# Side-chain chemistry of a minibinder against DnaK

A surface that mixes charged and nonpolar groups poses a difficult problem for a binder, which must cover the hydrophobic side chains without stripping water from charges it cannot pair. The site studied here, on a target annotated as the molecular chaperone DnaK, set acidic, basic and aliphatic residues along a largely helical surface. None of the binders was made or assayed, so all structures and binding effects were computed rather than measured.

Target sequence: MADSDRVRELLHAEDAATRRLIATLSSDIKDLSAAREGDNSDDEHDPEGSTLAFERSQADTLLRQSEERLIAIAEAEQRLERGTFGICTLCGNPIPEVRLEIRPYAPTCVACAS

Starting binder: DDEILKIIKAIYKLIKALLKAMKKIVESLESAKKKLKKALKKIRKHHHHHHHKAHRLSKIIHFLRRIRRILLQMKNSFEDILDILIFIIESD

Predicted starting complex, target first:
């Protein structure tokens, strides 16, 4: 079983990285909105406008996914405090260590996640 | 059989290494973008003499943001692939 201090460090690092990503994506969305107003104010059939809309949608999706990850990290920290970290919340089996190395916030084993 | 499992484990190691490299590249692109945004802000303080330089720098900043977002999408996909590979490996 992984040492709880080591797990806490993994979750803290993932939290910090996720918060930096949220800040970056929020900045990207702000910059994309500003570029759209500067380049094209009224024509929907602008190829650059269409590209900017796609980029905005991509950034929004990534931002939403990052915000969900931050919530999952907070929930994993709660499981660590309760002593249930590393135990699948659905089936009760241990979550494989290799999965937690990639996704330390994972609440379930790979079988229950599918 | 054992030969297929060895190949799957090799693919797992490759994807994991690529994921690690992508995390580093994403961080480097963000750092480079921040430096270029600071340079752009300085150019704009010199007012009217630098429109072409500011325009080119703005285009480079947009390009870096786009590449970083593509890499982030790929990173998320690689994490999903690793889950599938873990499932296969542990099913044997």
């Amino acid at each position: 079983m992984a040492d709880s201090d080591r797990v806490r460090e993994l979750l803290h690092a993932e939290d910090a990285a996720t918060r930096r990503l949220i800040a970056t994506l929020s900045s990207d969305i702000k910059d994309l909105s500003a570029a759209r107003e500067g380049d094209n104010s009224d024509d929907e059939h602008d190829p650059e406008g269409s590209t900017l809309a796609f980029e905005r949608s991509q950034a929004d999706t990534l931002l939403r996914q990052s915000e969900e990850r931050l919530i999952a990290i907070a929930e994993a920290e709660q499981r660590l405090e309760r002593g249930t970290f590393g135990i699948c919340t659905l089936c009760g089996n241990p979550i494989p260590e290799v999965r937690l190395e990639i996704r330390p916030y994972a609440p379930t084993c790979v079988a229950c996640a599918s | 059989d054992d030969e297929i499992l060895k190949i799957i484990k090799a693919i797992y190691k490759l994807i994991k290494a690529l994921l690690k490299a992508m995390k580093k590249i994403v961080e480097s692109l963000e750092s480079a973008k921040k430096k270029l945004k600071k340079a752009l802000k300085k150019i704009r303080k010199h007012h009217h003499h630098h429109h072409h330089k500011a325009h080119r720098l703005s285009k480079i900043i947009h390009f870096l943001r786009r590449i970083r977002r593509i890499l982030l999408q790929m990173k998320n996909s690689f994490e999903d692939i690793l889950d599938i590979l873990i499932f296969i490996i542990e099913s044997d």

The binder had 92 residues and met the target with two helices. Each mutant was compared with the baseline, the best design up to that point.

## 1. Positions 27 and 80

The first mutant swapped E to H at position 27 and D to M at position 80. E27, in helix 1, grazed target R20, while D80, in helix 2, formed a salt bridge with target R103. The change seemed to do nothing to predicted binding, and the baseline stood. H27 found no lasting partner and M80 only brushed target R103, suggesting that the bridge was dispensable.

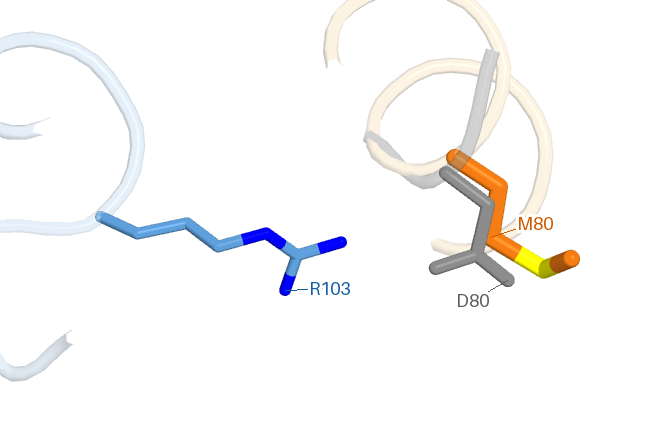
D to M at position 80 beside target R103, with the old side chain gray, the new one orange and the target blue. Dashes in these pictures mark polar contacts in a single prediction; the discussion ignores those that don't recur across predictions.

## 2. Positions 16 and 65

The swaps were K to F at position 16 and R to N at position 65. K16, in helix 1, paired with target E101, and R65, in helix 2, with target D28 and D31. Predicted binding improved, and this mutant became the baseline. F16 lay against target I102, N65 scarcely reached target D28, and binder N76 gained a hydrogen bond to target R69. Nonpolar burial may have outweighed the lost salt bridges, although neither swap was tried alone.

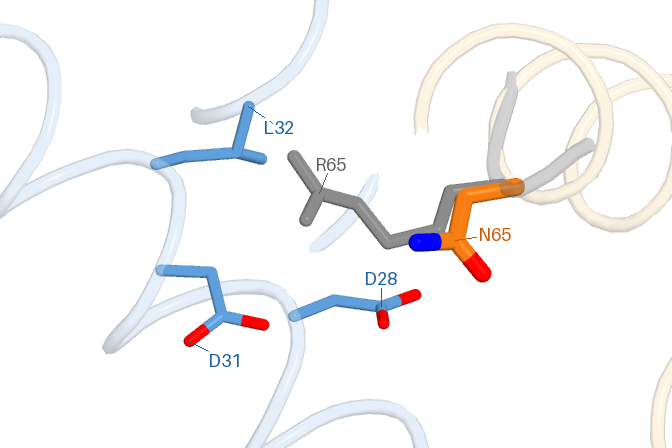
R to N at position 65, with target D28, D31 and L32.

## 3. Position 79

This mutant swapped E to L at position 79, where the helix 2 glutamate bridged target R69 and R103 and touched target I102. With leucine in place, modelled binding stayed level, and the swap was dropped. L79 retained only the I102 contact, while binder Y12, K33 and K37 lost interactions elsewhere. The contacts did not explain why these losses were tolerated.

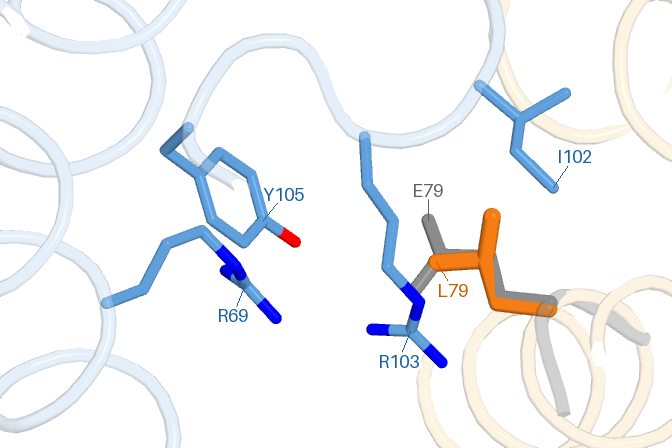
E to L at position 79, with target R69, I102, R103 and Y105.

## 4. Position 3

The swap of E to I at position 3 replaced a helix 1 residue with no stable target contact. It left predicted affinity essentially unchanged and was not retained. I3 was equally unengaged, probably because it lay too far from the interface.

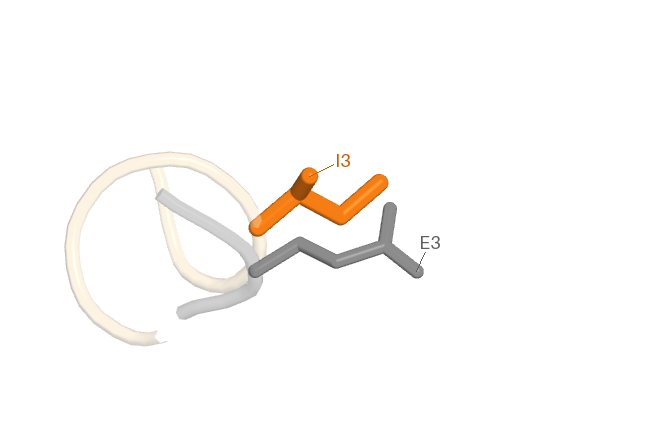
E to I at position 3, with no target residue near enough to draw.

## 5. Positions 12 and 30

Helix 1 received Y to D at position 12 and E to R at position 30. Y12 rested on target I102, and E30 hydrogen-bonded to target T24. The main finding was a weaker predicted interaction, so the baseline stood. D12 lost touch with the target, R30 lay against the like-charged target R20, and binder E79 lost its bridge to target R69. Lost packing and charge repulsion were both plausible causes.

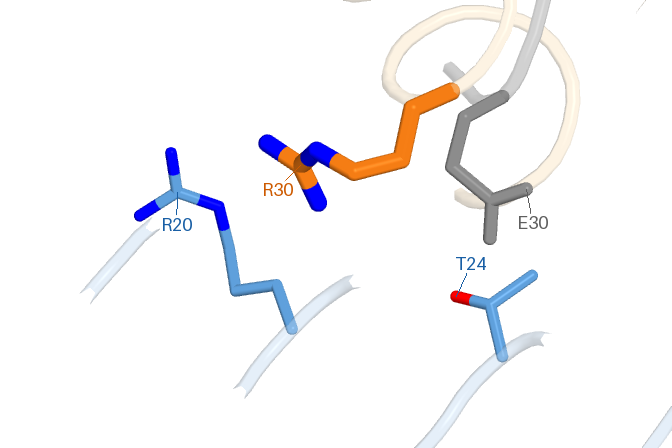
E to R at position 30, with target R20 and T24.

## 6. Position 19

This mutant swapped L to F at position 19, where the helix 1 leucine only skimmed target I102. Once the swap was made, the binder was predicted to grip more tightly, and it became the baseline. F19 settled against target I102, while binder K23 and E30 gained salt bridges to target E14 and R20, respectively. The larger ring probably filled space that leucine had left open.

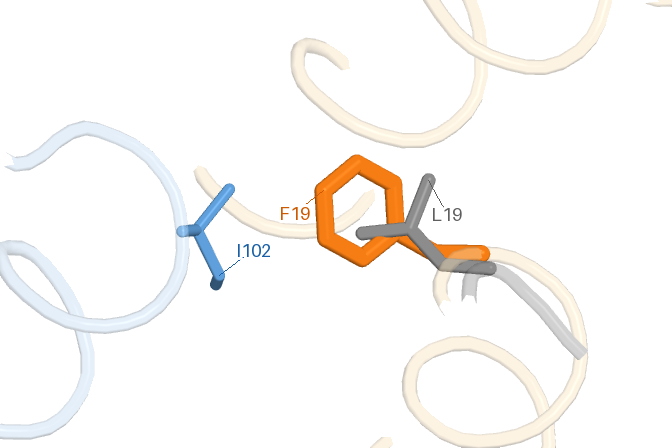
L to F at position 19, with target I102.

## 7. Positions 75 and 90

Helix 2 received K to P at position 75 and E to L at position 90. K75 sat near the like-charged target R69, and E90 grazed target P96. The change seemed to hurt predicted binding severely and was discarded. L90 rested on target P96, P75 had no lasting partner, and binder E30 and R68 lost contact with target R20 and T24, respectively. Proline, which lacks a backbone amide hydrogen, may have disrupted the helix, although its effect was not isolated.

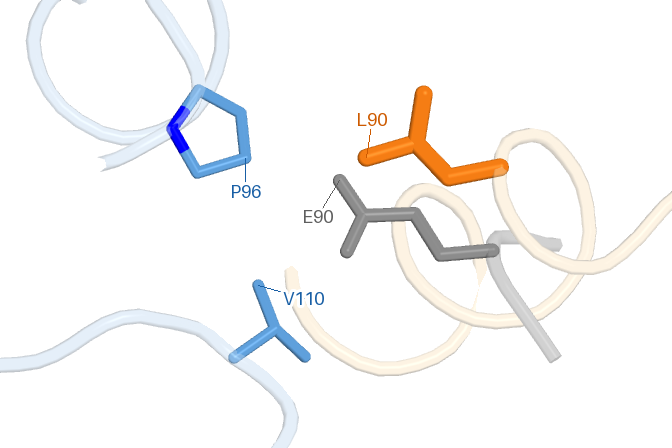
E to L at position 90, with target P96 and V110.

## 8. Positions 30 and 70

The swaps were E to Q at position 30 and I to N at position 70. E30 bridged target R20 and hydrogen-bonded to target T24, while I70, in helix 2, brushed target Q58. Computed binding improved, and both swaps entered the baseline. Q30 lay against target L21 and T24, and N70 hydrogen-bonded to target Q58. Binder K33 gained hydrogen bonds to target S27 and the T24 backbone, and binder L72 reached target L25. Either neutral amide, or both, may have let the helices seat more closely.

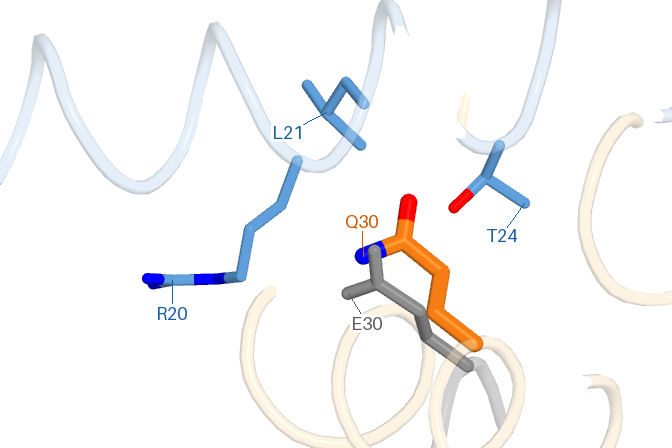
E to Q at position 30, with target R20, L21 and T24.

## 9. Positions 73 and 87

Helix 2 received Q to V at position 73 and F to Y at position 87. Q73 hydrogen-bonded to target Q58, and F87 covered target V110 and A111. With both in place, predicted binding stayed level, and neither swap was kept. Y87 covered the same patch, V73 leaned on target Q58 and L62, and binder N76 lost its hydrogen bonds. New packing may have offset the polar losses.

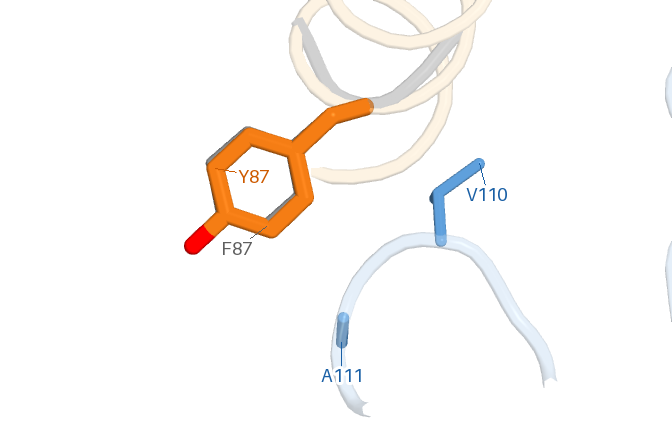
F to Y at position 87, with target V110 and A111.

## 10. Positions 36 and 56

This mutant combined L to V at position 36, in helix 1, with R to E at position 56, in helix 2. Neither old residue steadily touched the target. The effect was to lower predicted affinity, and the baseline stood. The new residues also lacked partners, yet binder Q30 left target L21 and binder K33 lost its hydrogen bonds. The cause was presumably indirect, perhaps valine's poorer helix propensity or the charge reversal.

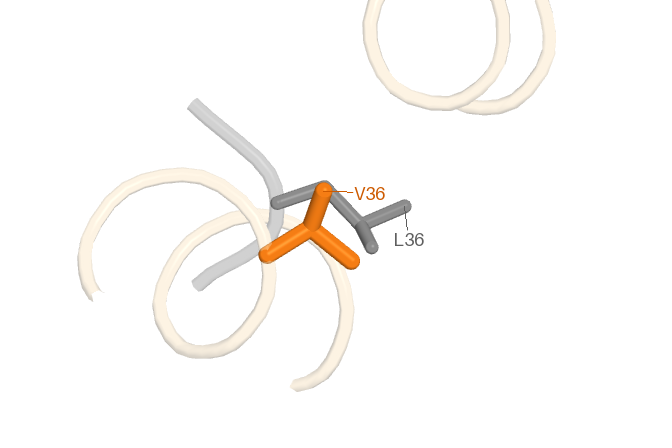
L to V at position 36, with no target residue near enough to draw.

## 11. Positions 13 and 87

Here K to A at position 13 accompanied F to Y at position 87. K13, in helix 1, had no regular target partner, while F87 covered target V110 and A111. In essence, the pair left the predicted interaction alone and was not adopted. A13 remained unengaged and Y87 preserved the packing, suggesting that the added hydroxyl mattered little.

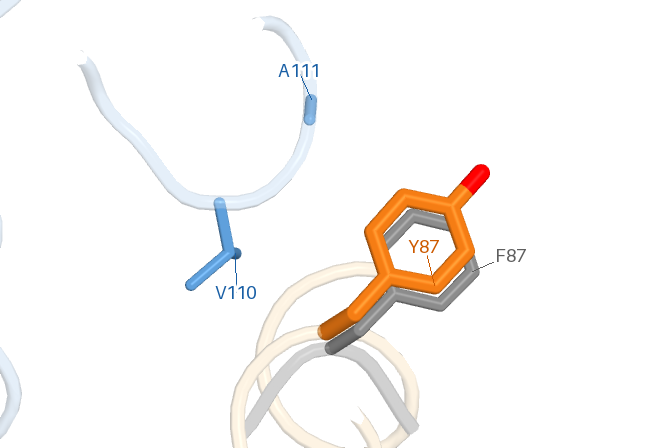
F to Y at position 87, beside target V110 and A111.

## 12. Positions 11 and 87

This mutant paired I to L at position 11 with F to Y at position 87. I11, in helix 1, lay off the interface, and F87 met target V110 and A111. Once altered, the binder was expected to grip about as tightly as the baseline, which was retained. L11 stayed off the interface and Y87 held the same patch, although binder L72 left target L25. Both swaps were probably too conservative to matter.

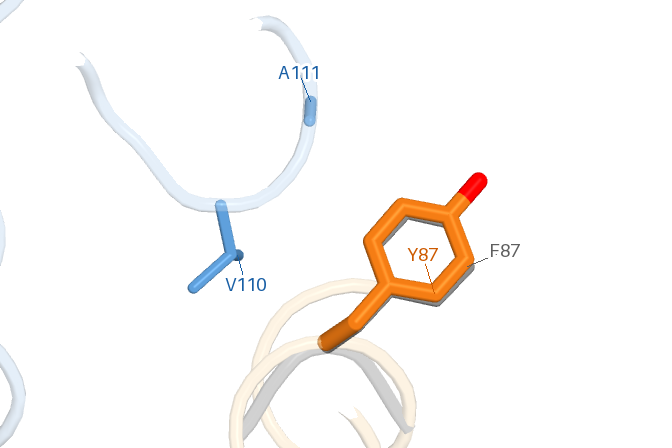
F to Y at position 87, shown with target V110 and A111.

## 13. Position 39

The swap of A to E at position 39 replaced a helix 1 residue without a steady target contact. It seemed to do nothing to modelled binding and was not kept. E39 found no partner either, so its charge probably remained solvated.

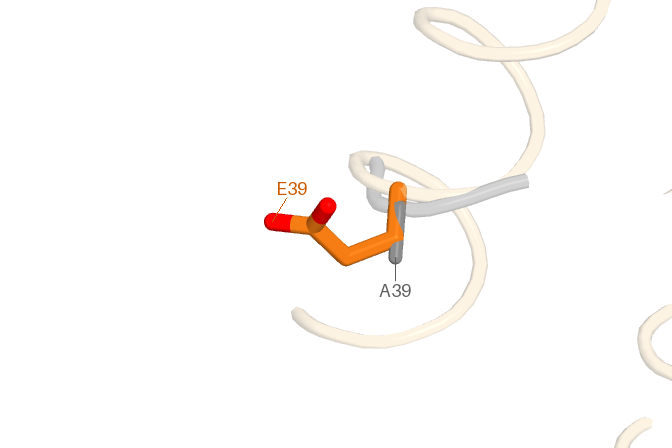
A to E at position 39, with no target residue near enough to draw.

## 14. Positions 30 and 33

Helix 1 received Q to D at position 30 and K to I at position 33. Q30 lay against target L21 and T24, while K33 engaged target S27, D28 and the T24 backbone. Predicted binding deteriorated, and the baseline stood. D30 hydrogen-bonded to target T24, but I33 had no partner, and binder E27 and K37 lost their salt bridges. Isoleucine could not replace lysine's polar bonds, a likely cost, though the shorter aspartate may also have contributed.

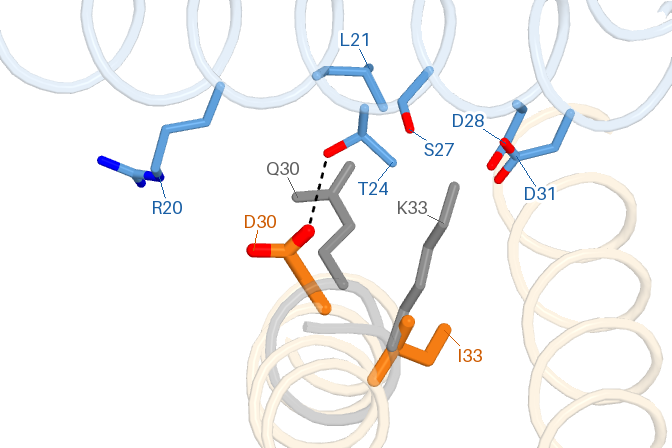
K to I at position 33 and Q to D at position 30, with target R20, L21, T24, S27, D28 and D31.

## 15. Position 82

This mutant swapped L to M at position 82, where the helix 2 leucine touched target I102. With methionine in place, computed binding stayed level, and leucine was retained. M82 met the same residue, joined by binder Y12, suggesting that either nonpolar side chain sufficed.

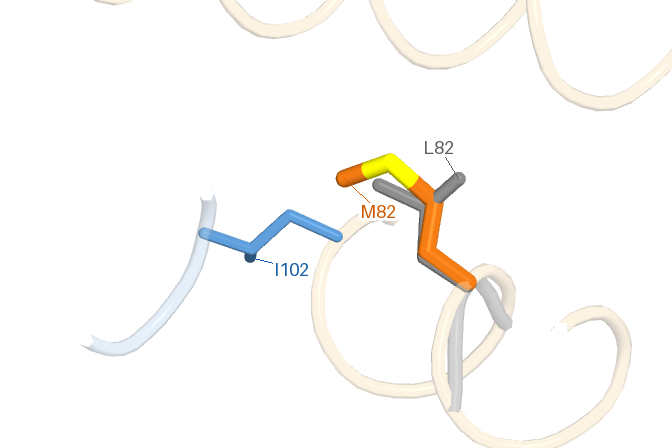
L to M at position 82, with target I102.

## 16. Positions 73 and 90

Helix 2 received Q to H at position 73 and E to Q at position 90. Q73 hydrogen-bonded to target Q58, and E90 rested on target P96. The pair kept predicted affinity roughly unchanged and was not carried forward. Q90 preserved that packing, H73 only grazed target Q58 and L62, and binder R69 lost its hydrogen bond to target Q58. The lost bonds apparently contributed little.

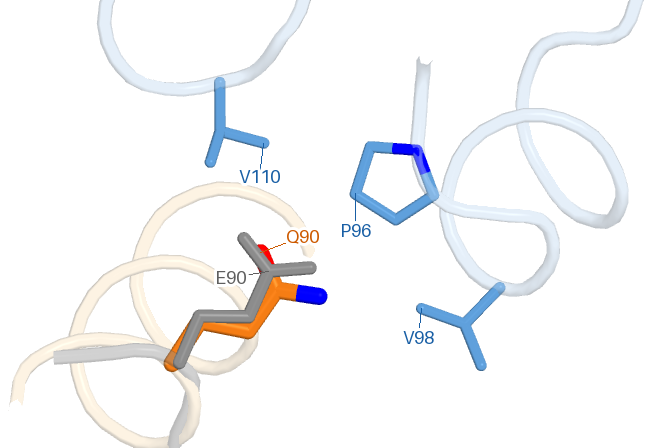
E to Q at position 90, with target P96, V98 and V110.

## 17. Positions 65 and 70

The helix 2 swaps were N to R at position 65 and N to H at position 70. N65 scarcely reached target D28, and N70 hydrogen-bonded to target Q58. The central result was a weaker predicted interaction, and the baseline stood. R65 regained its bridges to target D28 and D31, while H70 bonded to target Q58 and touched target F54. However, binder Q30 lost its packing and binder K33 its bond to the target T24 backbone. The bulkier residues may have gained contacts at the expense of helix 1.

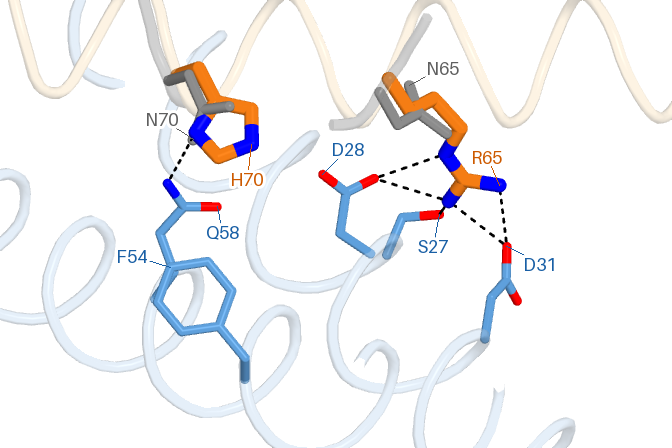
N to R at position 65 and N to H at position 70, with target S27, D28, D31, F54 and Q58.

## The resulting design and the target's preferences

Mutant 8 was the best design overall, with a confidently modelled interface and far better predicted binding than the start. It carried K to F at position 16, L to F at position 19, E to Q at position 30, R to N at position 65 and I to N at position 70.

Final binder: DDEILKIIKAIYKLIFALFKAMKKIVESLQSAKKKLKKALKKIRKHHHHHHHKAHRLSKIIHFLNRIRRNLLQMKNSFEDILDILIFIIESD

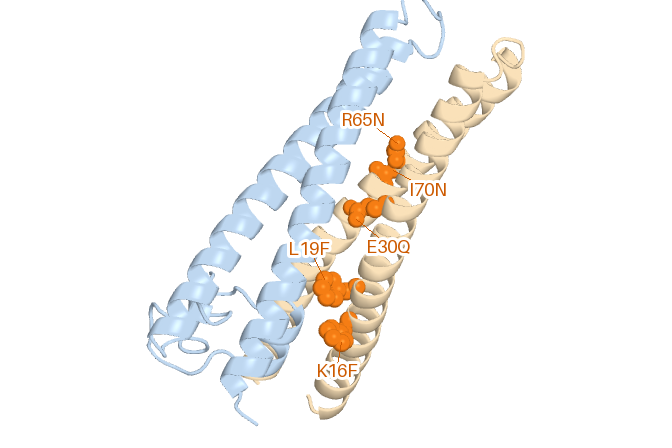
The final complex, with the target pale blue, the binder pale orange and side chains that differ from the start as orange spheres.

The predictions favored aromatic residues at binder positions 16 and 19 against target I102, with the benefit isolated only at 19. They also favored neutral amides at positions 30, 65 and 70, alongside lysines at 33 and 37 facing target S27, D28 and D31.

Helix 2 carried much of the modelled interface. Binder R68 and R69 paired with target acids, binder E79 and D83 paired with target arginines, and binder L72, L82, I86 and F87 covered nonpolar patches, although several of these positions were never varied. Methionine at 82 and tyrosine at 87 were tolerated without gain.

On the evidence of paired swaps only, the predictions argued against proline within helix 2, positive charge beside target R20, aspartate at binder position 12, loss of binder K33, and larger residues at 65 and 70 together. They also cautioned against treating positions outside the interface as freely changeable, and against adding contacts on one helix that unseated the other.